# Mutations at the interface of a minibinder with a Bacillota Hsp90

The starting design was a helical minibinder of 73 residues, modelled against the molecular chaperone Hsp90 from Bacillota, possibly a single domain of it. No binding was measured; all structures and outcomes here were computed.

Target sequence: MNKEILNEVVEFTHELLKTPTCCQELKDVANEWLNAIGSENEKVMTEKYVAELKEDIMPIENLIAFADSKAGQDYFGEKTAKDIVVHSKEIQAQGAQYCDCPACAIVEKILKKCGEIK

Starting binder sequence: MTVEEFLAAVRREKQENPGLSIDEIFENLAPMIDELADSVAEALSGEEGFPSKKEINSILYQAARFSLEELEQ

Backbone model:
């Protein structure tokens, strides 16, 4: 990872750490990665961070499938589930590959900057 | 607790403090959200294709945003 890309990912990572939808497990890995920059562990921790980011980001298809499911309707209610499906299909048609919540939006930016997704 | 109770809490936060953003409301309710996400993830565990706890947080955010949009109408 070149220095300019690294600096951008660091900036996005600080933004991610402030995000209300970012779970604690991802915050822990993100902080571990930040602490490893410049050390002999940087490469290993970068691989760990990327793997965690990929695990946490929600593909738009998965959001649609769940919200459209019986379980989604049972847990979130028919109206809310339908609203989520409608919104998710709308942004998917506009080119979105992932959920547009704040955490997912930042994770997408990080993964694209790292060259891990298109 | 239930998703309905969570959404009621979101609406109450906005009504009591109209200047709060959805992000601030999410921060204020973080312990509730964490507990709810654990509960939903556990209830859905073992079912193929169902969301992880991390993905449930994203879904809860979407649900809260549409609940607040209804409040504004």
């Amino acid at each position: 990872m070149n220095k300019e890309i690294l600096n951008e990912v660091v900036e996005f990572t600080h933004e991610l750490l402030k995000t209300p939808t970012c779970c604690q497990e991802l915050k822990d890995v993100a902080n571990e990665w930040l602490n490893a920059i410049g050390s002999e562990n940087e490469k290993v921790m970068t691989e760990k961070y990327v793997a965690e980011l990929k695990e946490d980001i929600m593909p738009i298809e998965n959001l649609i499938a769940f919200a459209d499911s019986k379980a989604g309707q049972d847990y979130f209610g028919e109206k809310t589930a339908k609203d989520i499906v409608v919104h998710s299909k709308e942004i998917q048609a506009q080119g979105a590959q992932y959920c547009d919540c704040p955490a997912c939006a930042i994770v997408e930016k990080i993964l694209k900057k790292c060259g891990e997704i298109k | 607790m239930t998703v309905e109770e969570f959404l009621a809490a979101v609406r109450r936060e906005k009504q009591e403090n109209p200047g709060l953003s959805i992000d601030e409301i999410f921060e204020n309710l973080a312990p509730m959200i964490d507990e709810l996400a654990d509960s939903v993830a556990e209830a859905l565990s073992g079912e193929e294709g169902f969301p992880s706890k991390k993905e449930i947080n994203s879904i809860l955010y979407q649900a809260a945003r549409f609940s607040l949009e209804e409040l504004e109408q």

The binder's third helix ran from target Cys23 and Asp56, past the loop bearing Cys99 to Pro102, to Ile84 and His87. All three binder helices and the loop before the third gathered around an aromatic patch of target Phe66, Tyr75 and Phe76. Each mutant was built on the best design so far, called the template, and compared with it. Mutations always refer to the binder.

## The third helix and its preceding loop

The first mutant changed valine 40 to alanine, proline 51 to tyrosine and serine 58 to glycine, at sites touching target Tyr75, Phe66 and Cys101, respectively. It was predicted to bind less avidly than the template. Ala40 and Tyr51 kept their partners, but Gly58 only grazed Cys101, and other contacts with target Ala71, Tyr75 and Phe76 disappeared. Looser packing may have been responsible.

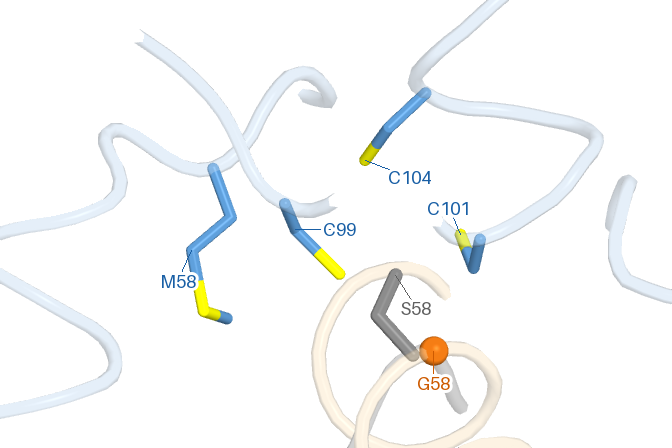
Serine 58 to glycine near target Cys99 and Cys101, with the old side chain gray, the new one orange and target residues blue. Only one of the repeated predictions is pictured each time, with dashes for its possible hydrogen bonds; the description keeps to bonds found in a majority of the models.

Serine 52 to asparagine was paired with lysine 54 to glutamine. Ser52 had no stable partner, while Lys54 touched target Cys23 and formed salt bridges with Glu52 and Asp56. Predicted affinity improved, and this mutant became the template. Asn52 hydrogen-bonded to target Asp56 and the Glu55 backbone. Gln54 bonded to the backbone of target Thr21 and Cys23 and lay against Cys22, Leu26 and Asp56. Together, these amide bonds probably outweighed the lost salt bridges.

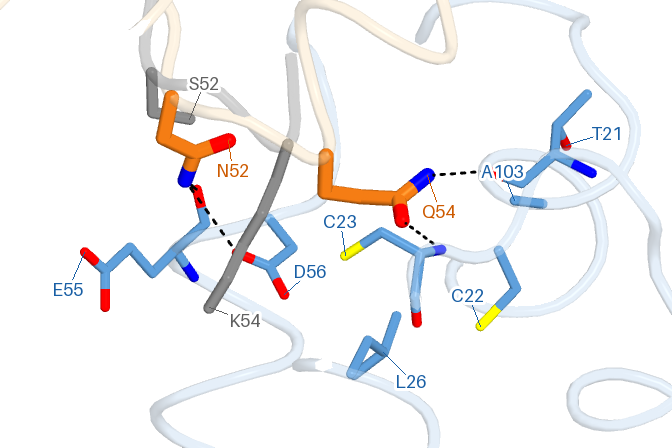
Lysine 54 to glutamine and serine 52 to asparagine, with target Thr21, Cys23, Glu55 and Asp56.

Serine 58 to threonine came with glutamine 62 to asparagine. Ser58 rested on target Cys101; Gln62 touched Ile84 and Cys99 and hydrogen-bonded to Asp100. Our calculations indicated that the pair disfavored complex formation. Thr58 added target Cys99, but Asn62 retained only Ile84, apparently being too short to reach Asp100.

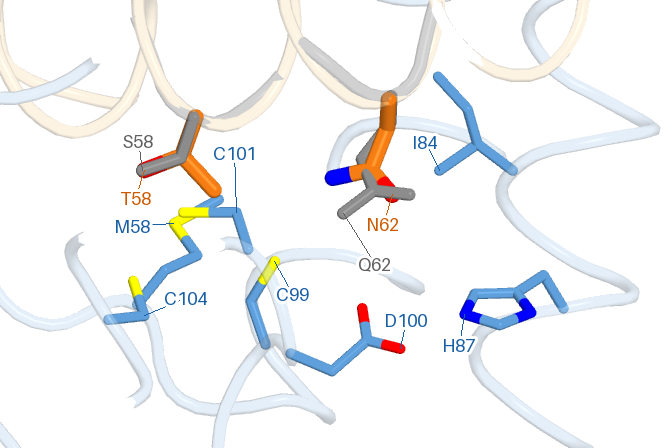
Glutamine 62 to asparagine and serine 58 to threonine, with target Ile84, Cys99, Asp100 and Cys101.

Lysine 53 to tyrosine and glutamine 54 to phenylalanine replaced a salt bridge partner of target Glu25 and the amide bonded to Thr21 and Cys23. Binding was expected to be weaker than the template's. Phe54 reached target Ala103, Cys104 and Val107, while Tyr53 hardly met the target. The added nonpolar contact seemingly could not repay the lost polar bonds.

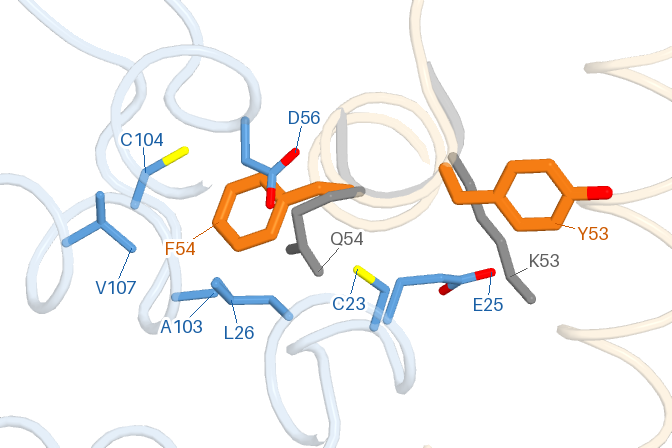
Glutamine 54 to phenylalanine and lysine 53 to tyrosine, with target Cys23, Glu25, Ala103 and Val107.

## The aromatic patch and the target loops

Valine 3 to arginine, in the first helix, accompanied glutamate 27 to aspartate, in the second. Val3 lay on target Tyr75 and Phe76, and Glu27 on Pro20. Modelled affinity fell sharply. Both replacements kept these partners, and Arg3 bonded to the Tyr75 backbone, but binder Leu44 left Tyr75 and Glu70 left target Lys79. A charge against the aromatic patch may have been costly, although the contacts hardly explained so large a drop.

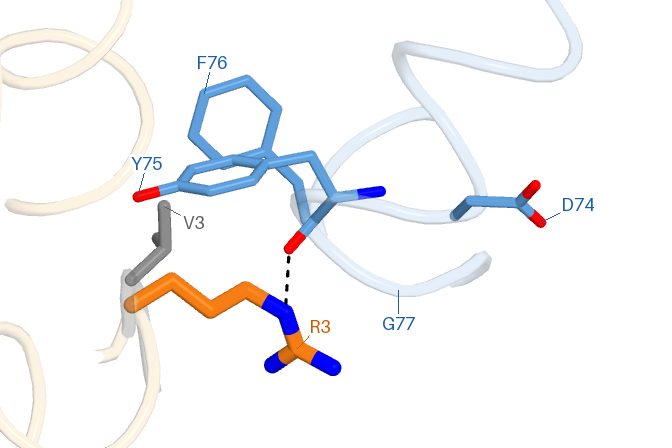
Valine 3 to arginine, with target Tyr75 and Phe76.

Phenylalanine 26 to alanine, at a site covering target Pro20 and Thr21, was combined with glutamine 62 to asparagine, at the site bonded to Asp100. The calculations pointed to less favorable complex formation. Ala26 touched only Pro20, and Asn62 again lost Cys99 and Asp100. Either shortening could have contributed.

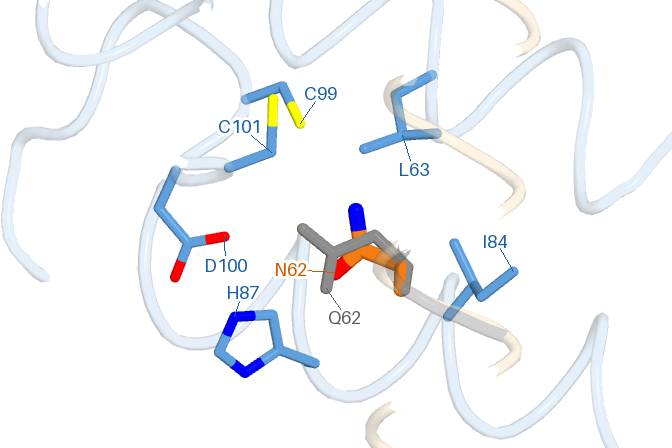
Glutamine 62 to asparagine, with target Ile84, Cys99 and Asp100.

Another mutant changed tyrosine 61 to glutamine and glutamate 70 to glutamine. Tyr61 spanned target Thr21, Cys101 and Pro102, while Glu70 formed a salt bridge with Lys79 near the like-charged Asp83. This mutant was predicted to bind less avidly. Gln61 held only Thr21, the salt bridge vanished, and binder Arg65 lost target His87, suggesting that the ring or the charge had helped seat the helix.

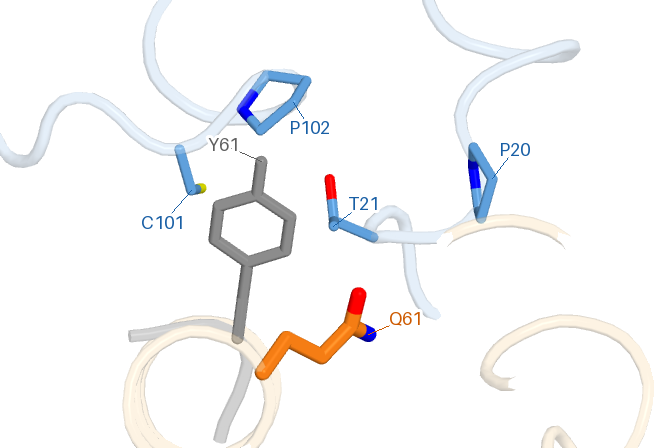
Tyrosine 61 to glutamine, with target Thr21, Cys101 and Pro102.

Asparagine 52 to alanine, leucine 60 to arginine and tyrosine 61 to histidine were made together. The old residues engaged target Glu55 and Asp56, Phe76, and the Thr21 and Cys101 loops, respectively. Predicted affinity worsened greatly, and the binder could not be placed reliably. With no contacts to inspect, a charge beside Phe76 was only one possible cause.

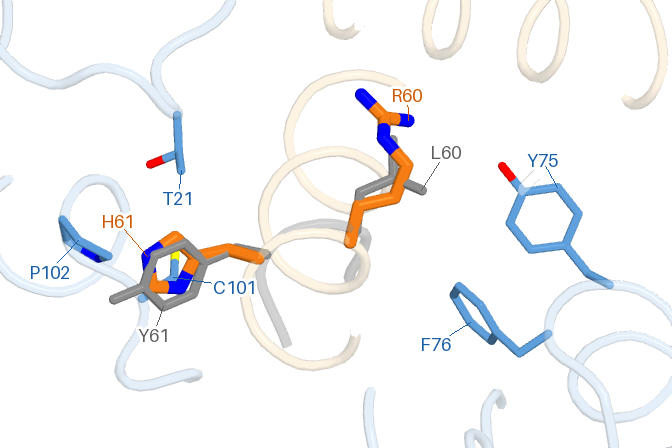
Tyrosine 61 to histidine and leucine 60 to arginine, with target Thr21, Phe76, Cys101 and Pro102.

Valine 3 to isoleucine and proline 51 to serine altered residues lying on target Tyr75 and Phe76, and on target Phe66, respectively. By our calculations, they disfavored the complex. Ile3 kept both partners, whereas Ser51 made no lasting contact. Losing proline's rigid, nonpolar ring may have loosened the loop.

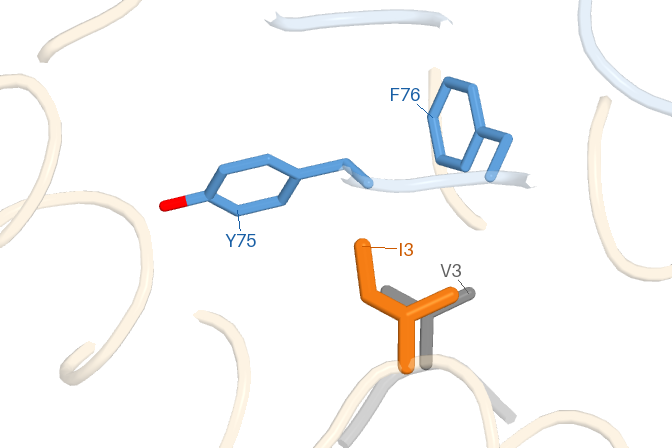
Valine 3 to isoleucine, with target Tyr75 and Phe76.

Leucine 44 to methionine, against target Phe66 and Tyr75, came with tyrosine 61 to serine, against Thr21, Cys101 and Pro102. Weaker binding was predicted. Met44 preserved its contacts, but Ser61 reached only Thr21, again suggesting that a large ring was needed to span both target loops.

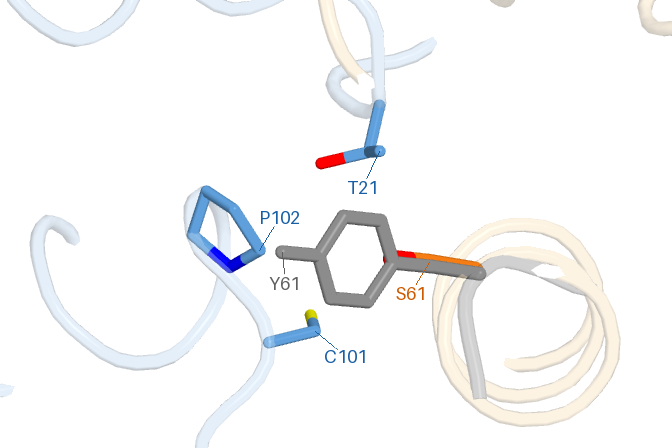
Tyrosine 61 to serine, with target Thr21, Cys101 and Pro102.

Leucine 7 to arginine and alanine 43 to glutamate replaced residues that only brushed target Thr80 and Tyr75. Computed affinity worsened. Each new side chain hydrogen-bonded to its neighbor on the target, but binder Phe50 lost target Phe66 and Glu70 lost Lys79. These bonds may not have covered the cost of partly burying charges.

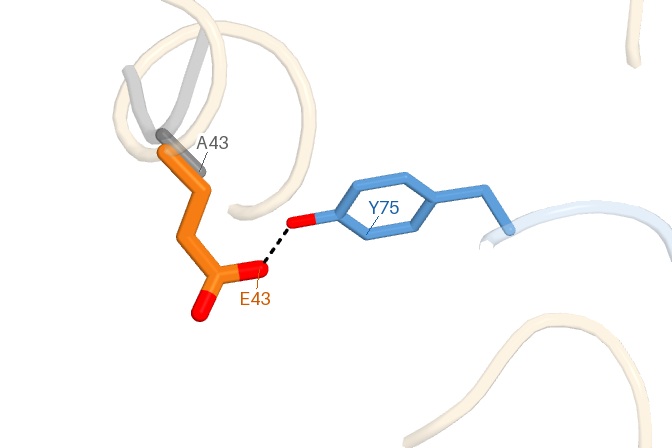
Alanine 43 to glutamate, with target Tyr75.

## Around target Met58

Glutamate 55 to glutamine, asparagine 57 to serine and isoleucine 59 to valine were introduced together. Binder Glu55 touched target Met58, Asn57 bonded to the Thr21 backbone, and Ile59 lay among target Met58, Leu63, Phe66 and Phe76. The calculations indicated that the set favored complex formation, and it was carried forward. Gln55 added bonds to the backbone of target Glu55 and Ile57, Ser57 kept its bond, and Val59 retained both phenylalanines. Binder Pro51 and Ile56 gained target Met58 and Phe66, respectively. Removing a charge near acidic target residues plausibly helped, though no mutation was tested alone.

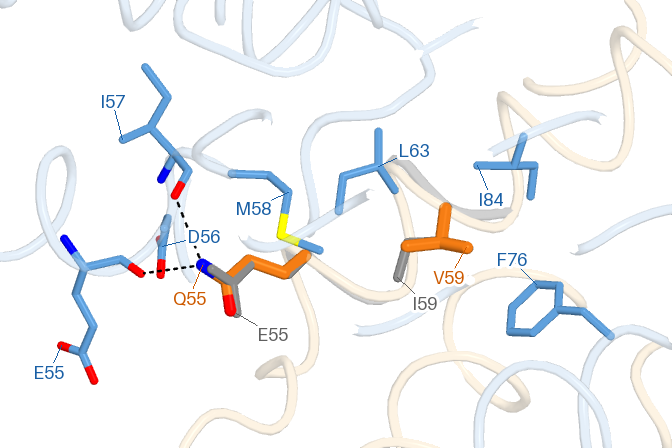
Isoleucine 59 to valine and glutamate 55 to glutamine, with target Glu55, Ile57, Met58 and Phe76.

Phenylalanine 50 to tyrosine was paired with valine 59 to phenylalanine. Both sites touched target Phe66, with Phe50 also on Ala71 and Val59 on Phe76. The mutant was expected to bind less avidly than the new template. Tyr50 kept its partners and Phe59 added target Leu63, Ala67 and Ile84, yet binder Pro51 lost Met58. The larger ring may have crowded the interface.

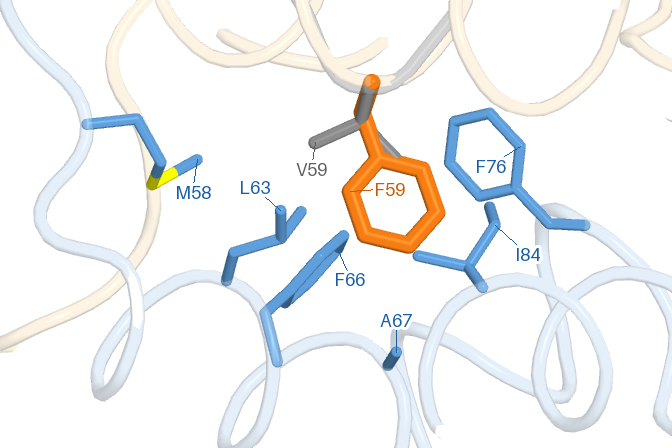
Valine 59 to phenylalanine, with target Leu63, Phe66, Ala67, Phe76 and Ile84.

Proline 51 to methionine, lysine 53 to arginine and serine 58 to aspartate followed. Pro51 touched target Met58 and Phe66, Lys53 touched Cys23 and paired with Glu25, and Ser58 met Cys101. Predicted affinity declined. Met51 and Asp58 kept their contacts, but Arg53 lost the salt bridge. That loss, or an added charge near the target's cysteines, could have accounted for the result.

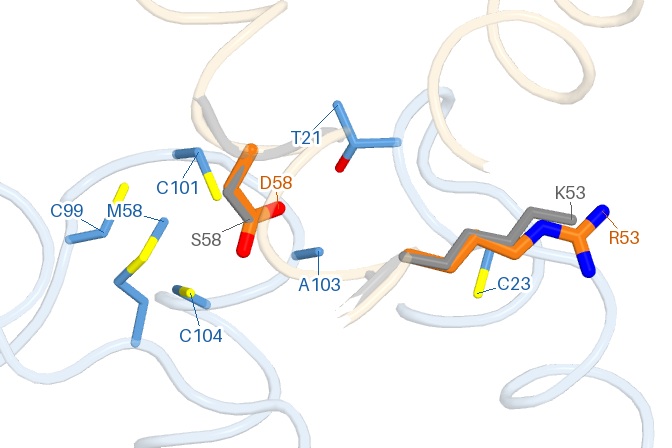
Serine 58 to aspartate and lysine 53 to arginine, with target Cys23, Cys99 and Cys101.

## The second helix and the region around target Cys23

Phenylalanine 26 to methionine accompanied aspartate 34 to glutamate. Phe26 covered target Pro20 and Thr21, while Asp34 merely sat near the like-charged Glu25. Our calculations favored this complex, which became the template. Met26 kept only Pro20. Glu34 remained near Glu25 but reached target Cys23 and Gln24, bonding to the latter's backbone. This extra reach may have driven the gain, although the two mutations were not separated.

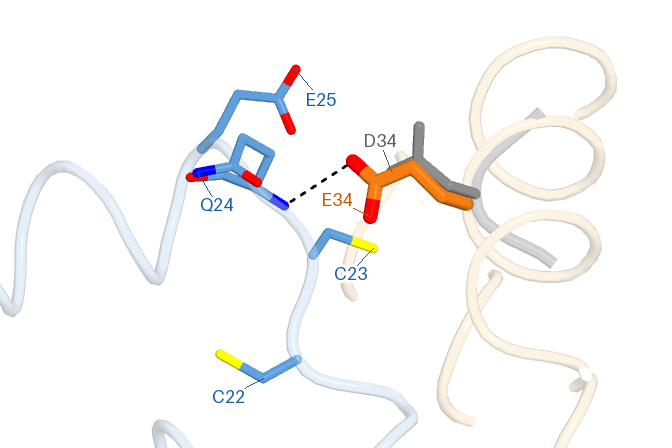
Aspartate 34 to glutamate, with target Cys23, Gln24 and Glu25.

Valine 40 to leucine, against target Tyr75, was combined with glutamine 54 to lysine, at the site bonded to Thr21 and Cys23. Binding was predicted to weaken. Leu40 added target Phe76, and Lys54 formed salt bridges with target Glu52, Glu55 and Asp56. However, the backbone bonds from binder positions 54 and 34 disappeared, again suggesting that such bonds were worth more here than charge pairing.

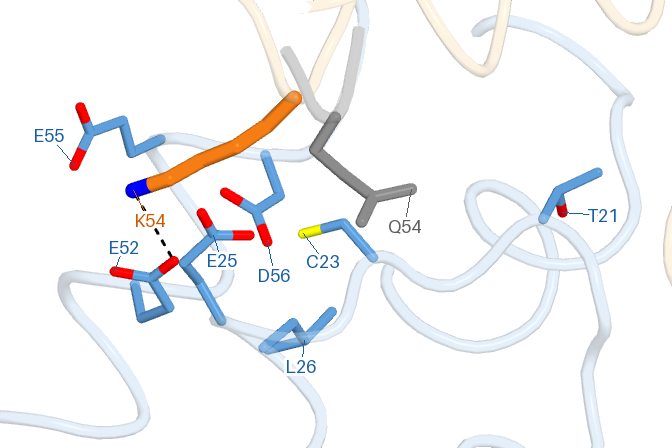
Glutamine 54 to lysine, with target Thr21, Cys23, Glu52, Glu55 and Asp56.

## The resulting interface

The best design carried Met26, Glu34, Asn52, Gln54, Gln55, Ser57 and Val59. It was predicted to bind far better than the starting design, with a confidently modelled interface.

Final binder sequence: MTVEEFLAAVRREKQENPGLSIDEIMENLAPMIEELADSVAEALSGEEGFPNKQQISSVLYQAARFSLEELEQ

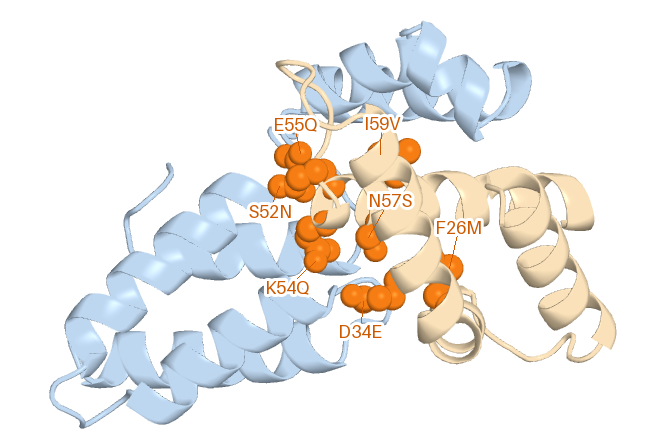
The final complex, with the target pale blue, the binder pale orange and side chains that differ from the start as orange spheres.

Because mutations came in groups, preferences at single positions remained inferences. The predictions favored polar groups able to reach the target backbone: amides at binder positions 52, 54 and 55, serine at 57 and glutamate at 34, addressing target Thr21 to Gln24 and Glu55 to Ile57. They also favored keeping binder Lys53 opposite target Glu25, Tyr61 across Thr21 and Pro102, and Gln62 long enough to reach Asp100. The target's aromatic patch was best served by nonpolar binder residues, including Val3, Val40, Leu44, Pro51, Val59 and Leu60.

The predictions argued against placing charges beside that patch, putting bulky rings at binder positions 54 or 59, shortening 61 or 62, replacing Pro51 or Ser58, and trading backbone hydrogen bonds for salt bridges or extra packing.